# A nanobody against an archaeal RNA 2',3'-cyclic phosphodiesterase

This site on the RNA 2',3'-cyclic phosphodiesterase from Archaeoglobales posed a mixed chemical problem. A binder had to cover exposed hydrocarbon while accommodating neighboring carboxylates, which are costly to strip of water. All structures and effects on binding were computed, not measured.

Target: MRLFVAVDLSENVREEVYRLTRSFTPFNGVKTVEKENLHITLKFLGEVKESKLNKITEKLGEIDFEKFELSFRGIGFFPNISRMRVIWVGVKDDSKINILAEEVEKRLAELKFKRENRFKAHATIARIKRLNPSDKTRILNLLEGYEDREFGDMVVEKFVLKKSTLTPKGPIYEDVEVFELK

Starting nanobody, numbered sequentially along the chain: QVQLQESGGGLVQAGGSLRLSCAASERDSNFSAMGWFRQGPGKEREFAAAIRVYSGKTYYADSVKGRFTISRDNDKNTVYLQMNSLKPDDTAVYYCAARLFGSYGPVGSEDAYDYWGQGTQVTVSS

The two are predicted to dock like this:
């Protein structure tokens, strides 16, 4: 089963971010993320044997973390301008979510999951499959127009272990376990 | 690593003109905007002008609007500040700055910029 740990966007932030995704629907090589799938990934676990699931949920349940605020703002892409693959919305003051992501890394490292050394909090809003030069210029112009845009605030009250199932129409996400913050 | 190199500063009489330039060292920078900030004697550094790389939209502080013009060349590696009708109050160190995609904040805010030049002195005499 393909697993990842995430923070879901709140309903108000999802509405704001989803409206932004509509600007990218004219581009044939761009696949926008469905509103219900909008999230911040804390860690990808990859393909995991179902027999490991109880250990994973036990380790993640050991995390003791206070609720904190996030503000969604700014827009960017990965990995770079010559190889744009992912368009994303960023956060203001990522200090708390960076610590939470590190706690997730530490607990899963005890189960032999490989540590990732680079965490940048972001919500993916679109994936780029192919892009001609003229569409790339139009997208970069759109991104410039949204750099000052705020997409709302939320309180992070929980994180979730999610299962991803790939379908011809895109990934389907299911909540495996919810971990409440205090 | 991106480096920004300013040039064109100097001494000029009031009413005169100067043209500043700023060259970025790397081709594949992910800049969304470039701009100029200035710091006068005993003052905080303040915004002067900015240009967005892809739309070409320009922004000016009220104190320089109508007198300064920001532009960039066709290769997008160099930004210019044409300063006309200079006043003694324009005396400052002028810093070039560049902003990456993914940065947040108004284009006039220092905090919105990721790379800074060393600055070039502009002195306007009475």
């Amino acid at each position: 089963m393909r697993l990842f740990v995430a923070v879901d966007l709140s309903e108000n932030v999802r509405e704001e971010v989803y409206r932004l995704t509509r600007s990218f629907t004219p581009f044939n090589g761009v696949k926008t993320v469905e509103k219900e799938n909008l999230h911040i990934t804390l860690k990808f676990l990859g393909e995991v044997k179902e027999s490991k699931l109880n250990k994973i949920t036990e380790k993640l349940g050991e995390i003791d973390f206070e609720k904190f605020e996030l503000s969604f703002r700014g827009i960017g892409f990965f990995p770079n301008i010559s190889r744009m693959r992912v368009i994303w919305v960023g956060v203001k003051d990522d200090s708390k979510i960076n610590i939470l992501a590190e706690e997730v890394e530490k607990r899963l490292a005890e189960l032999k999951f490989k540590r990732e050394n680079r965490f940048k909090a972001h919500a993916t809003i679109a994936r780029i499959k192919r892009l001609n030069p003229s569409d790339k210029t139009r997208i970069l112009n759109l991104l410039e127009g949204y750099e000052d845009r705020e997409f709302g605030d939320m309180v992070v009250e929980k994180f979730v272990l999610k299962k991803s199932t790939l379908t011809p129409k895109g990934p389907i996400y299911e909540d495996v376990e919810v971990f409440e913050l205090k | 690593q991106v480096q920004l190199q300013e040039s064109g500063g100097g001494l000029v009489q009031a009413g005169g003109s100067l043209r500043l330039s700023c060259a970025a060292s790397e081709r594949d920078s992910n800049f969304s905007a470039m701009g100029w900030f200035r710091q006068g004697p005993g003052k905080e550094r303040e915004f002067a002008a900015a240009i967005r790389v892809y739309s070409g939209k320009t922004y000016y502080a009220d104190s320089v609007k109508g007198r300064f013009t920001i532009s960039r060349d066709n290769d997008k590696n160099t930004v210019y500040l044409q300063m006309n009708s200079l006043k003694p109050d324009d005396t400052a160190v002028y810093y070039c700055a560049a902003r990456l995609f993914g940065s947040y904040g108004p284009v006039g805010s220092e905090d919105a910029y990721d790379y800074w030049g060393q600055g070039t002195q502009v002195t306007v005499s009475s």

The target's F77, I81, L140 and L143 formed a hydrophobic patch, beside acidic E144 and E147 on a helix and D148 and E150 in the following loop. The nanobody set Y54 and F101 against the patch and R52 and R99 against the acids. Each mutant of the nanobody was compared with the reference, the best design up to that point.

## Y104->D

Y104->D, in CDR3, reduced predicted binding. The tyrosine had lain against target R73, D148 and E150, hydrogen-bonding to E150, whereas the mutant could not be placed reliably. Aspartate probably offered too little surface and repelled the nearby acids.

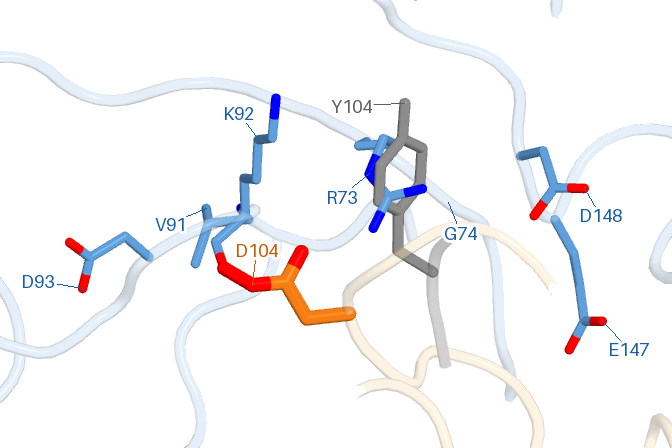
Y104->D near target R73, E147 and D148, with the old side chain gray, the new one orange and target residues blue. In every panel, a dashed line is a polar contact in that particular model; the text follows the consensus of the predictions, so the two can differ.

## R52->Y and Y104->F

With R52->Y and Y104->F, the modelled interface improved, and the mutant became the reference. In CDR2, Y52 still rested against target E144 but lacked arginine's salt bridges to E147 and D148. F104 kept tyrosine's packing without the hydrogen bond to target E150. Those polar bonds were evidently dispensable, though neither mutation could be credited alone.

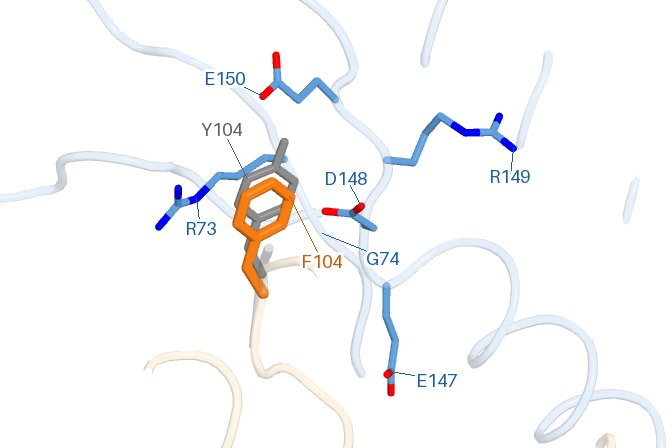
Y104->F beside target R73, D148 and E150.

## F104->K

The F104->K mutant ranked lower. Lysine gave up the ring's packing against target R73, D148 and E150 for a backbone hydrogen bond to R73 and a salt bridge to target D94. Charge pairing apparently could not replace a broad, flat contact.

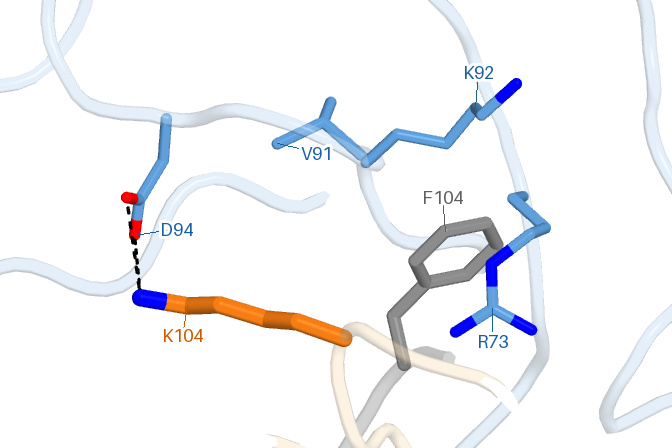
F104->K near target R73 and D94, with the old binder laid onto the new pose.

## Y54->K and F104->W

Combining Y54->K with F104->W made the modelled interaction much weaker, leaving no dependable pose. Y54 had covered target I81, L140 and E144, and F104 the patch around target R73. A charge beside hydrocarbon or an oversized ring could each have been responsible.

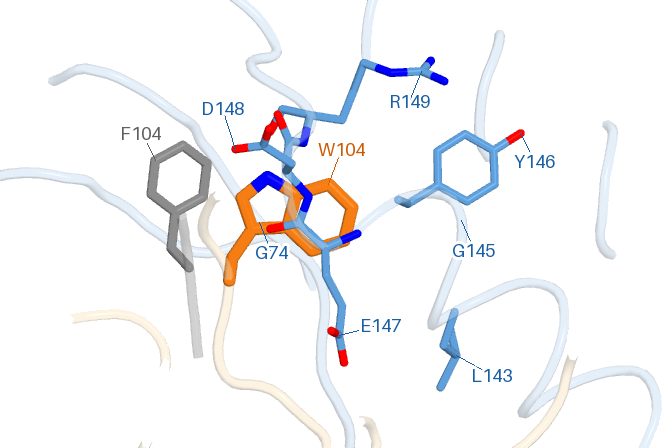
F104->W near target E147, D148 and R149, with the mutant laid onto the earlier pose.

## Y52->T and F101->W

Predicted binding fell sharply with Y52->T and F101->W, and the binder's position became uncertain. Y52 had leaned on target E144, while F101, in CDR3, had nestled among target F77, L140, L143 and E144. Threonine may have been too short, or tryptophan too bulky.

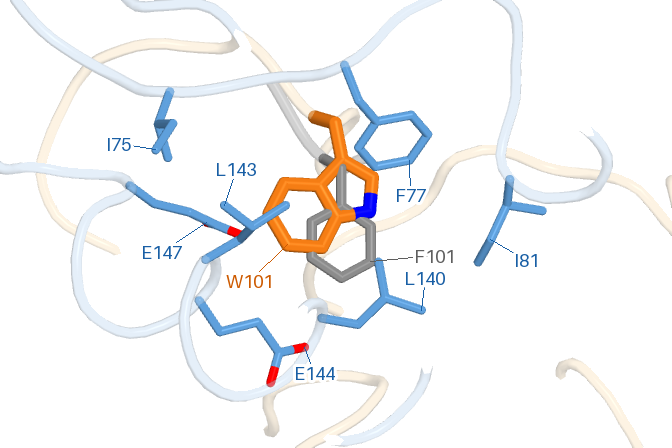
F101->W among target F77, L140, L143 and E144.

## F101->V and F104->Y

F101->V with F104->Y ranked far lower and yielded no convincing complex. Tyrosine had already been accommodated at 104 in the starting design, so suspicion fell on valine, which probably could not span the hydrophobic patch as F101 had.

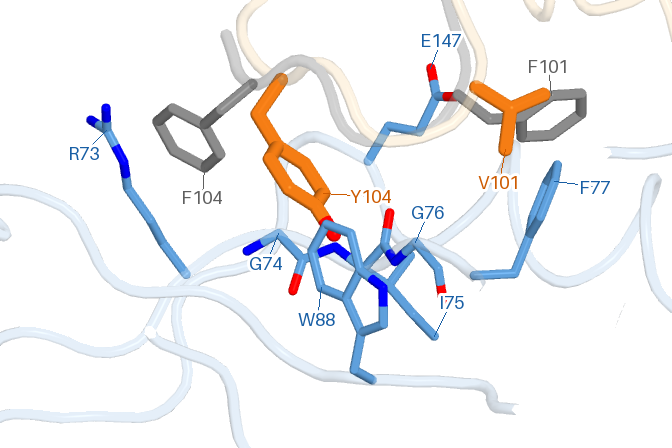
F101->V and F104->Y near target R73, F77 and W88, with the mutant laid onto the earlier pose.

## V53->R

V53->R, in CDR2, was expected to help and was carried forward. The residue kept its backbone hydrogen bond to target E144, and binder P106 gained contact with target D148. Arginine formed no salt bridge, but general attraction to the acidic surface may have contributed.

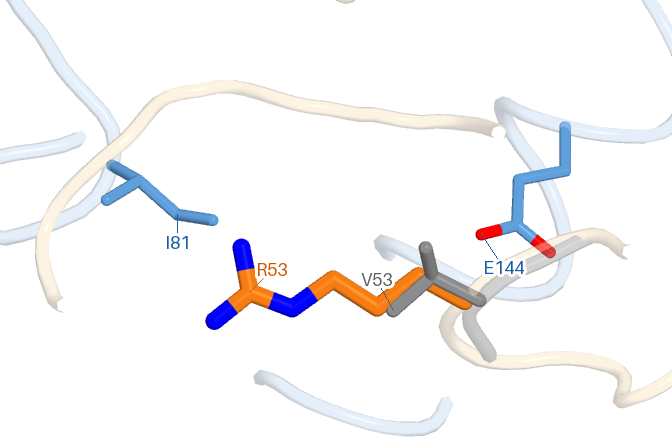
V53->R near target I81 and E144.

## S103->R

The modelled interface deteriorated with S103->R in CDR3. Like serine, arginine only grazed target E147, while binder R99 and P106 lost their packing against target E147 and D148, respectively. The added charge found no partner and may have disturbed the loop.

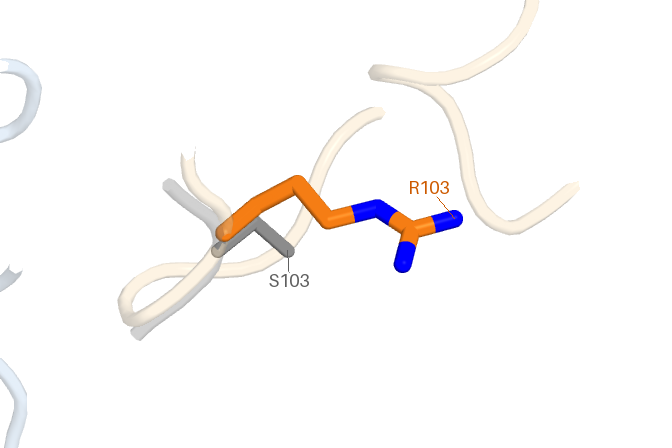
S103->R, with no target residue close enough to be drawn.

## Y52->W

Y52->W was expected to hurt considerably. The indole reached target E147 as well as E144, but binder Y54, R99 and P106 lost packing against target N141, E147 and D148, respectively. The larger ring seemed to gain its contact at the expense of the surrounding fit.

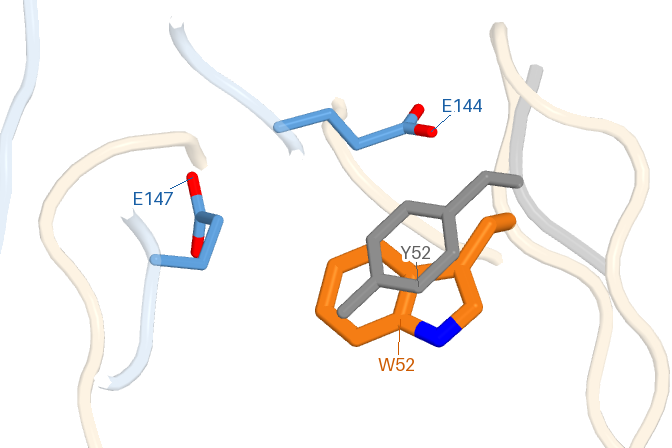
Y52->W beside target E144 and E147.

## S29->R and P106->I

Together, S29->R and P106->I greatly reduced predicted binding. Position 29, in CDR1, remained at the fringe of target I81. Isoleucine lost proline's contact with target D148 and merely brushed R73, and binder F104 also left D148. New bonds from binder D28 to target I81 and S82 did not compensate. Proline's rigidity may have been supporting CDR3.

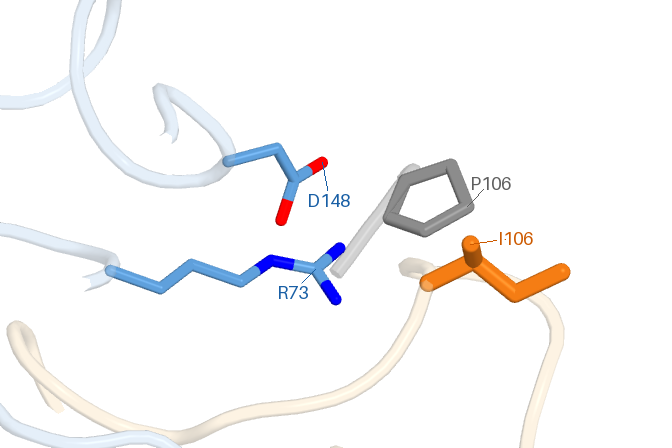
P106->I near target R73 and D148.

## S32->V and Y54->S

The modelled interaction became much weaker with S32->V and Y54->S. In CDR1, valine replaced a hydrogen bond to target E147 with packing against E144 and E147. S54 kept the backbone bond to target E144 but no longer reached I81, and binder F101 slipped off target L140. Either covering a carboxylate with hydrocarbon or removing the ring could explain the loss.

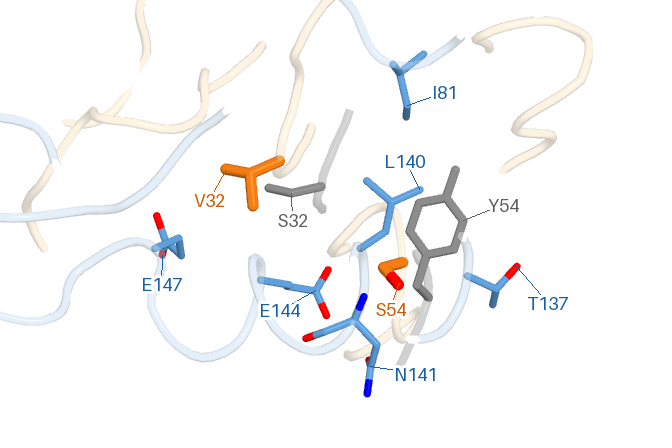
Y54->S and S32->V near target I81, L140, E144 and E147.

## Y52->F

Y52->F ranked lower. Phenylalanine still lay against target E144, although binder P106 lost contact with target D148. The hydroxyl thus appeared useful, perhaps because it suited the polar surroundings, but no specific hydrogen bond accounted for this.

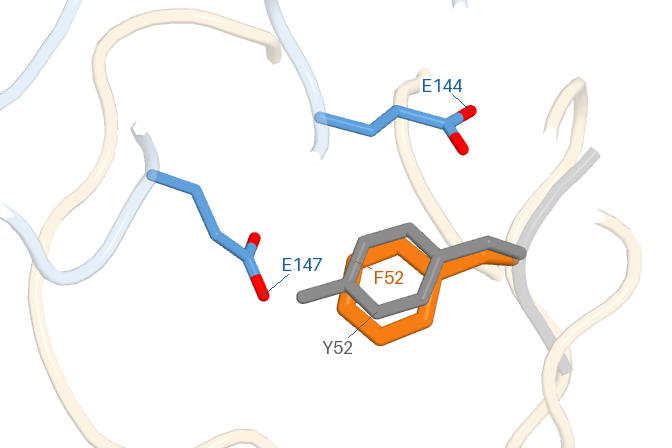
Y52->F beside target E144 and E147.

## S103->T and A112->V

Predicted binding improved with S103->T and A112->V, both in CDR3, giving a new reference. T103 remained marginal to target E147, and position 112 had no stable target contact before or after. Binder R99, however, gained a hydrogen bond to the E147 backbone. One or both branched side chains may have steadied the loop.

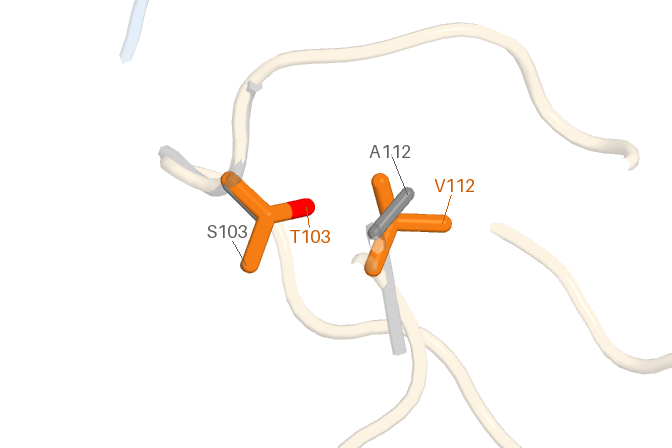
S103->T and A112->V, with no target residue close enough to be drawn.

## G105->Y

G105->Y, in CDR3, ranked far lower, and the mutant could not be positioned with confidence. Glycine had formed a main-chain hydrogen bond with the backbone of target E147. So close an approach probably left no room for a ring.

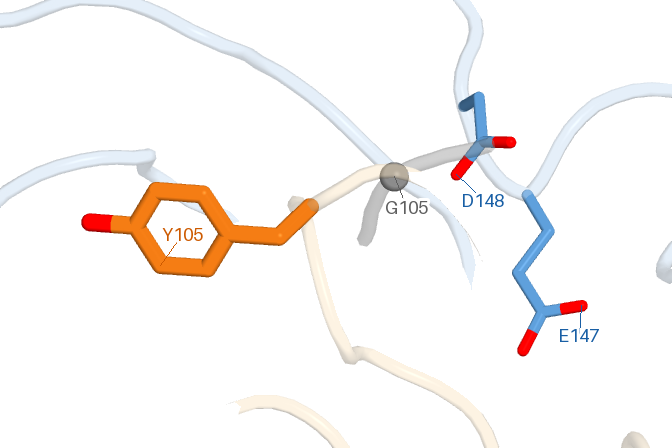
G105->Y near target E147 and D148.

## R53->Y and L100->K

The modelled interface deteriorated markedly with R53->Y and L100->K. Y53 retained the backbone bond to target E144, while K100, in CDR3, lost leucine's faint contact with target E147. Binder R99 and G105 both lost their bonds to the E147 backbone, G105 switching to target D148. This suggested a displaced CDR3, attributable to either mutation or both.

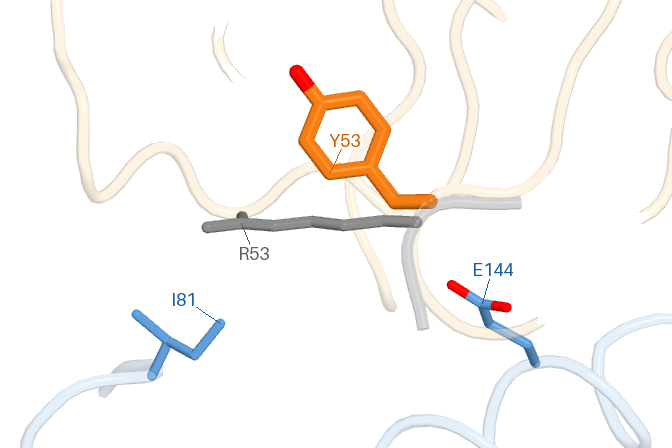
R53->Y near target I81 and E144.

## Y52->K and R99->K

Y52->K with R99->K was expected to hurt badly, even though both lysines formed salt bridges with target E147 and K52 also bonded to the backbone of target E144. K99, in CDR3, lacked arginine's packing against E147 and its hydrogen bond to that residue's backbone. Charge alone seemed a poor substitute for the ring, the guanidinium group, or both.

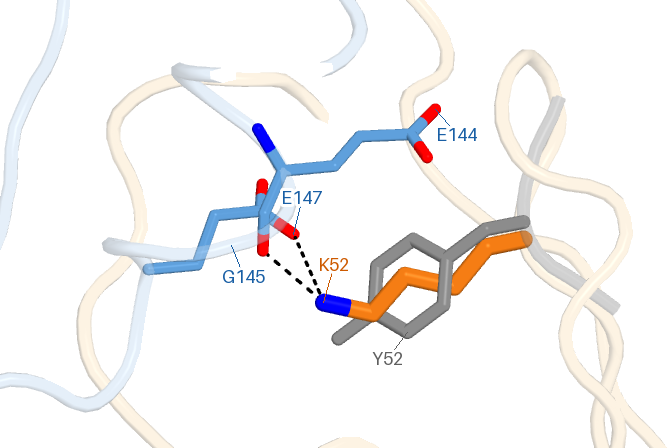
Y52->K near target E144, G145 and E147.

## G105->H

G105->H made the modelled interaction far weaker. Histidine only skimmed target E147 and D148, and the main-chain bond to E147 disappeared. Binder R99 lost its packing and backbone bond there, and binder P106 left D148. As with tyrosine, the side chain probably prevented the loop's close approach.

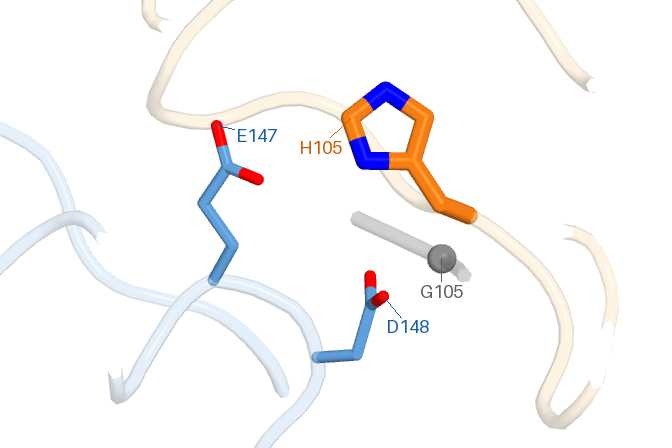
G105->H near target E147 and D148.

## N30->G, F31->I and D114->N

The mutant carrying N30->G, F31->I and D114->N ranked higher and became the reference. In CDR1, G30 gave up asparagine's packing and hydrogen bond with target I81, and binder Y54 also lost contact with I81. Positions 31 and 114 made no lasting target contact in either design. The contacts did not explain the gain, though removing a negative charge from CDR3 may have suited the acidic site.

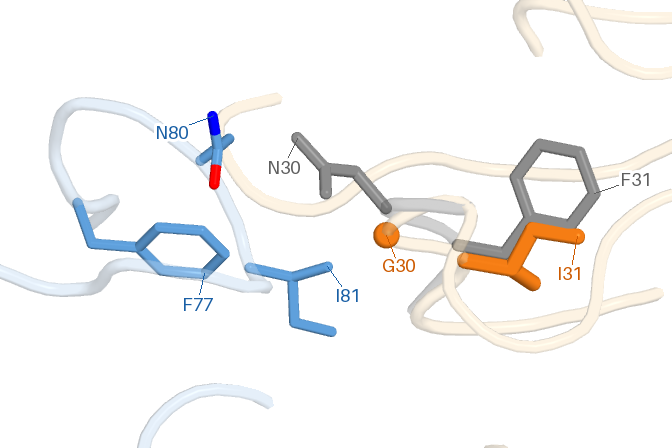
N30->G and F31->I near target F77, N80 and I81.

## The final design

The best design combined N30->G, F31->I, R52->Y, V53->R, S103->T, Y104->F, A112->V and D114->N. It ranked far higher than the start, and its interface was predicted with confidence.

Final nanobody: QVQLQESGGGLVQAGGSLRLSCAASERDSGISAMGWFRQGPGKEREFAAAIYRYSGKTYYADSVKGRFTISRDNDKNTVYLQMNSLKPDDTAVYYCAARLFGTFGPVGSEDVYNYWGQGTQVTVSS

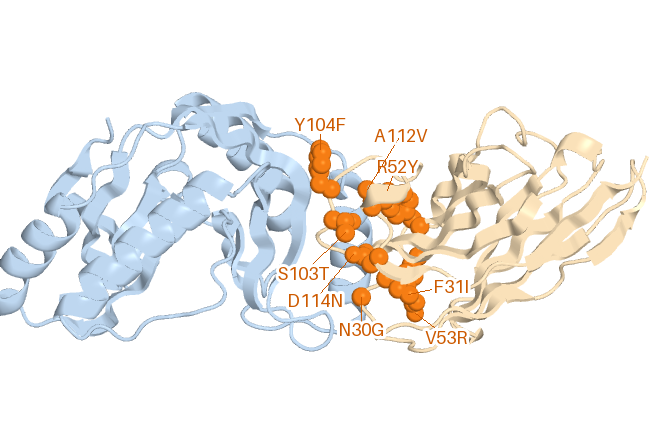
The final complex, with the target pale blue, the binder pale orange and side chains that differ from the start as orange spheres.

## What the target wants from a binder

The predictions favored aromatic rings of the right size. Binder F101 covered target F77, I81, L140 and L143, F104 lay across target R73 and D148 to E150, and Y54 met target L140, N141 and E144. Tyrosine at 52, against E144, outranked both phenylalanine and tryptophan. The evidence for F101 and Y54 was less direct, since they were changed only in double mutants.

Precise polar contacts completed the modelled interface. Target E144 was held by the binder's backbone at 53 to 55 and by the S55 side chain. Target E147 was held by binder S32, R99 and the backbone of G105, with P106 against the adjacent D148. Arginine was favored over valine at 53, whereas arginine at 103 was disfavored.

The predictions argued against bulk at 105, aspartate or lysine at 104, and trading a fitted ring for a salt bridge. They also cautioned against mutations that loosened CDR3 from target E147 and D148, even when new contacts appeared elsewhere.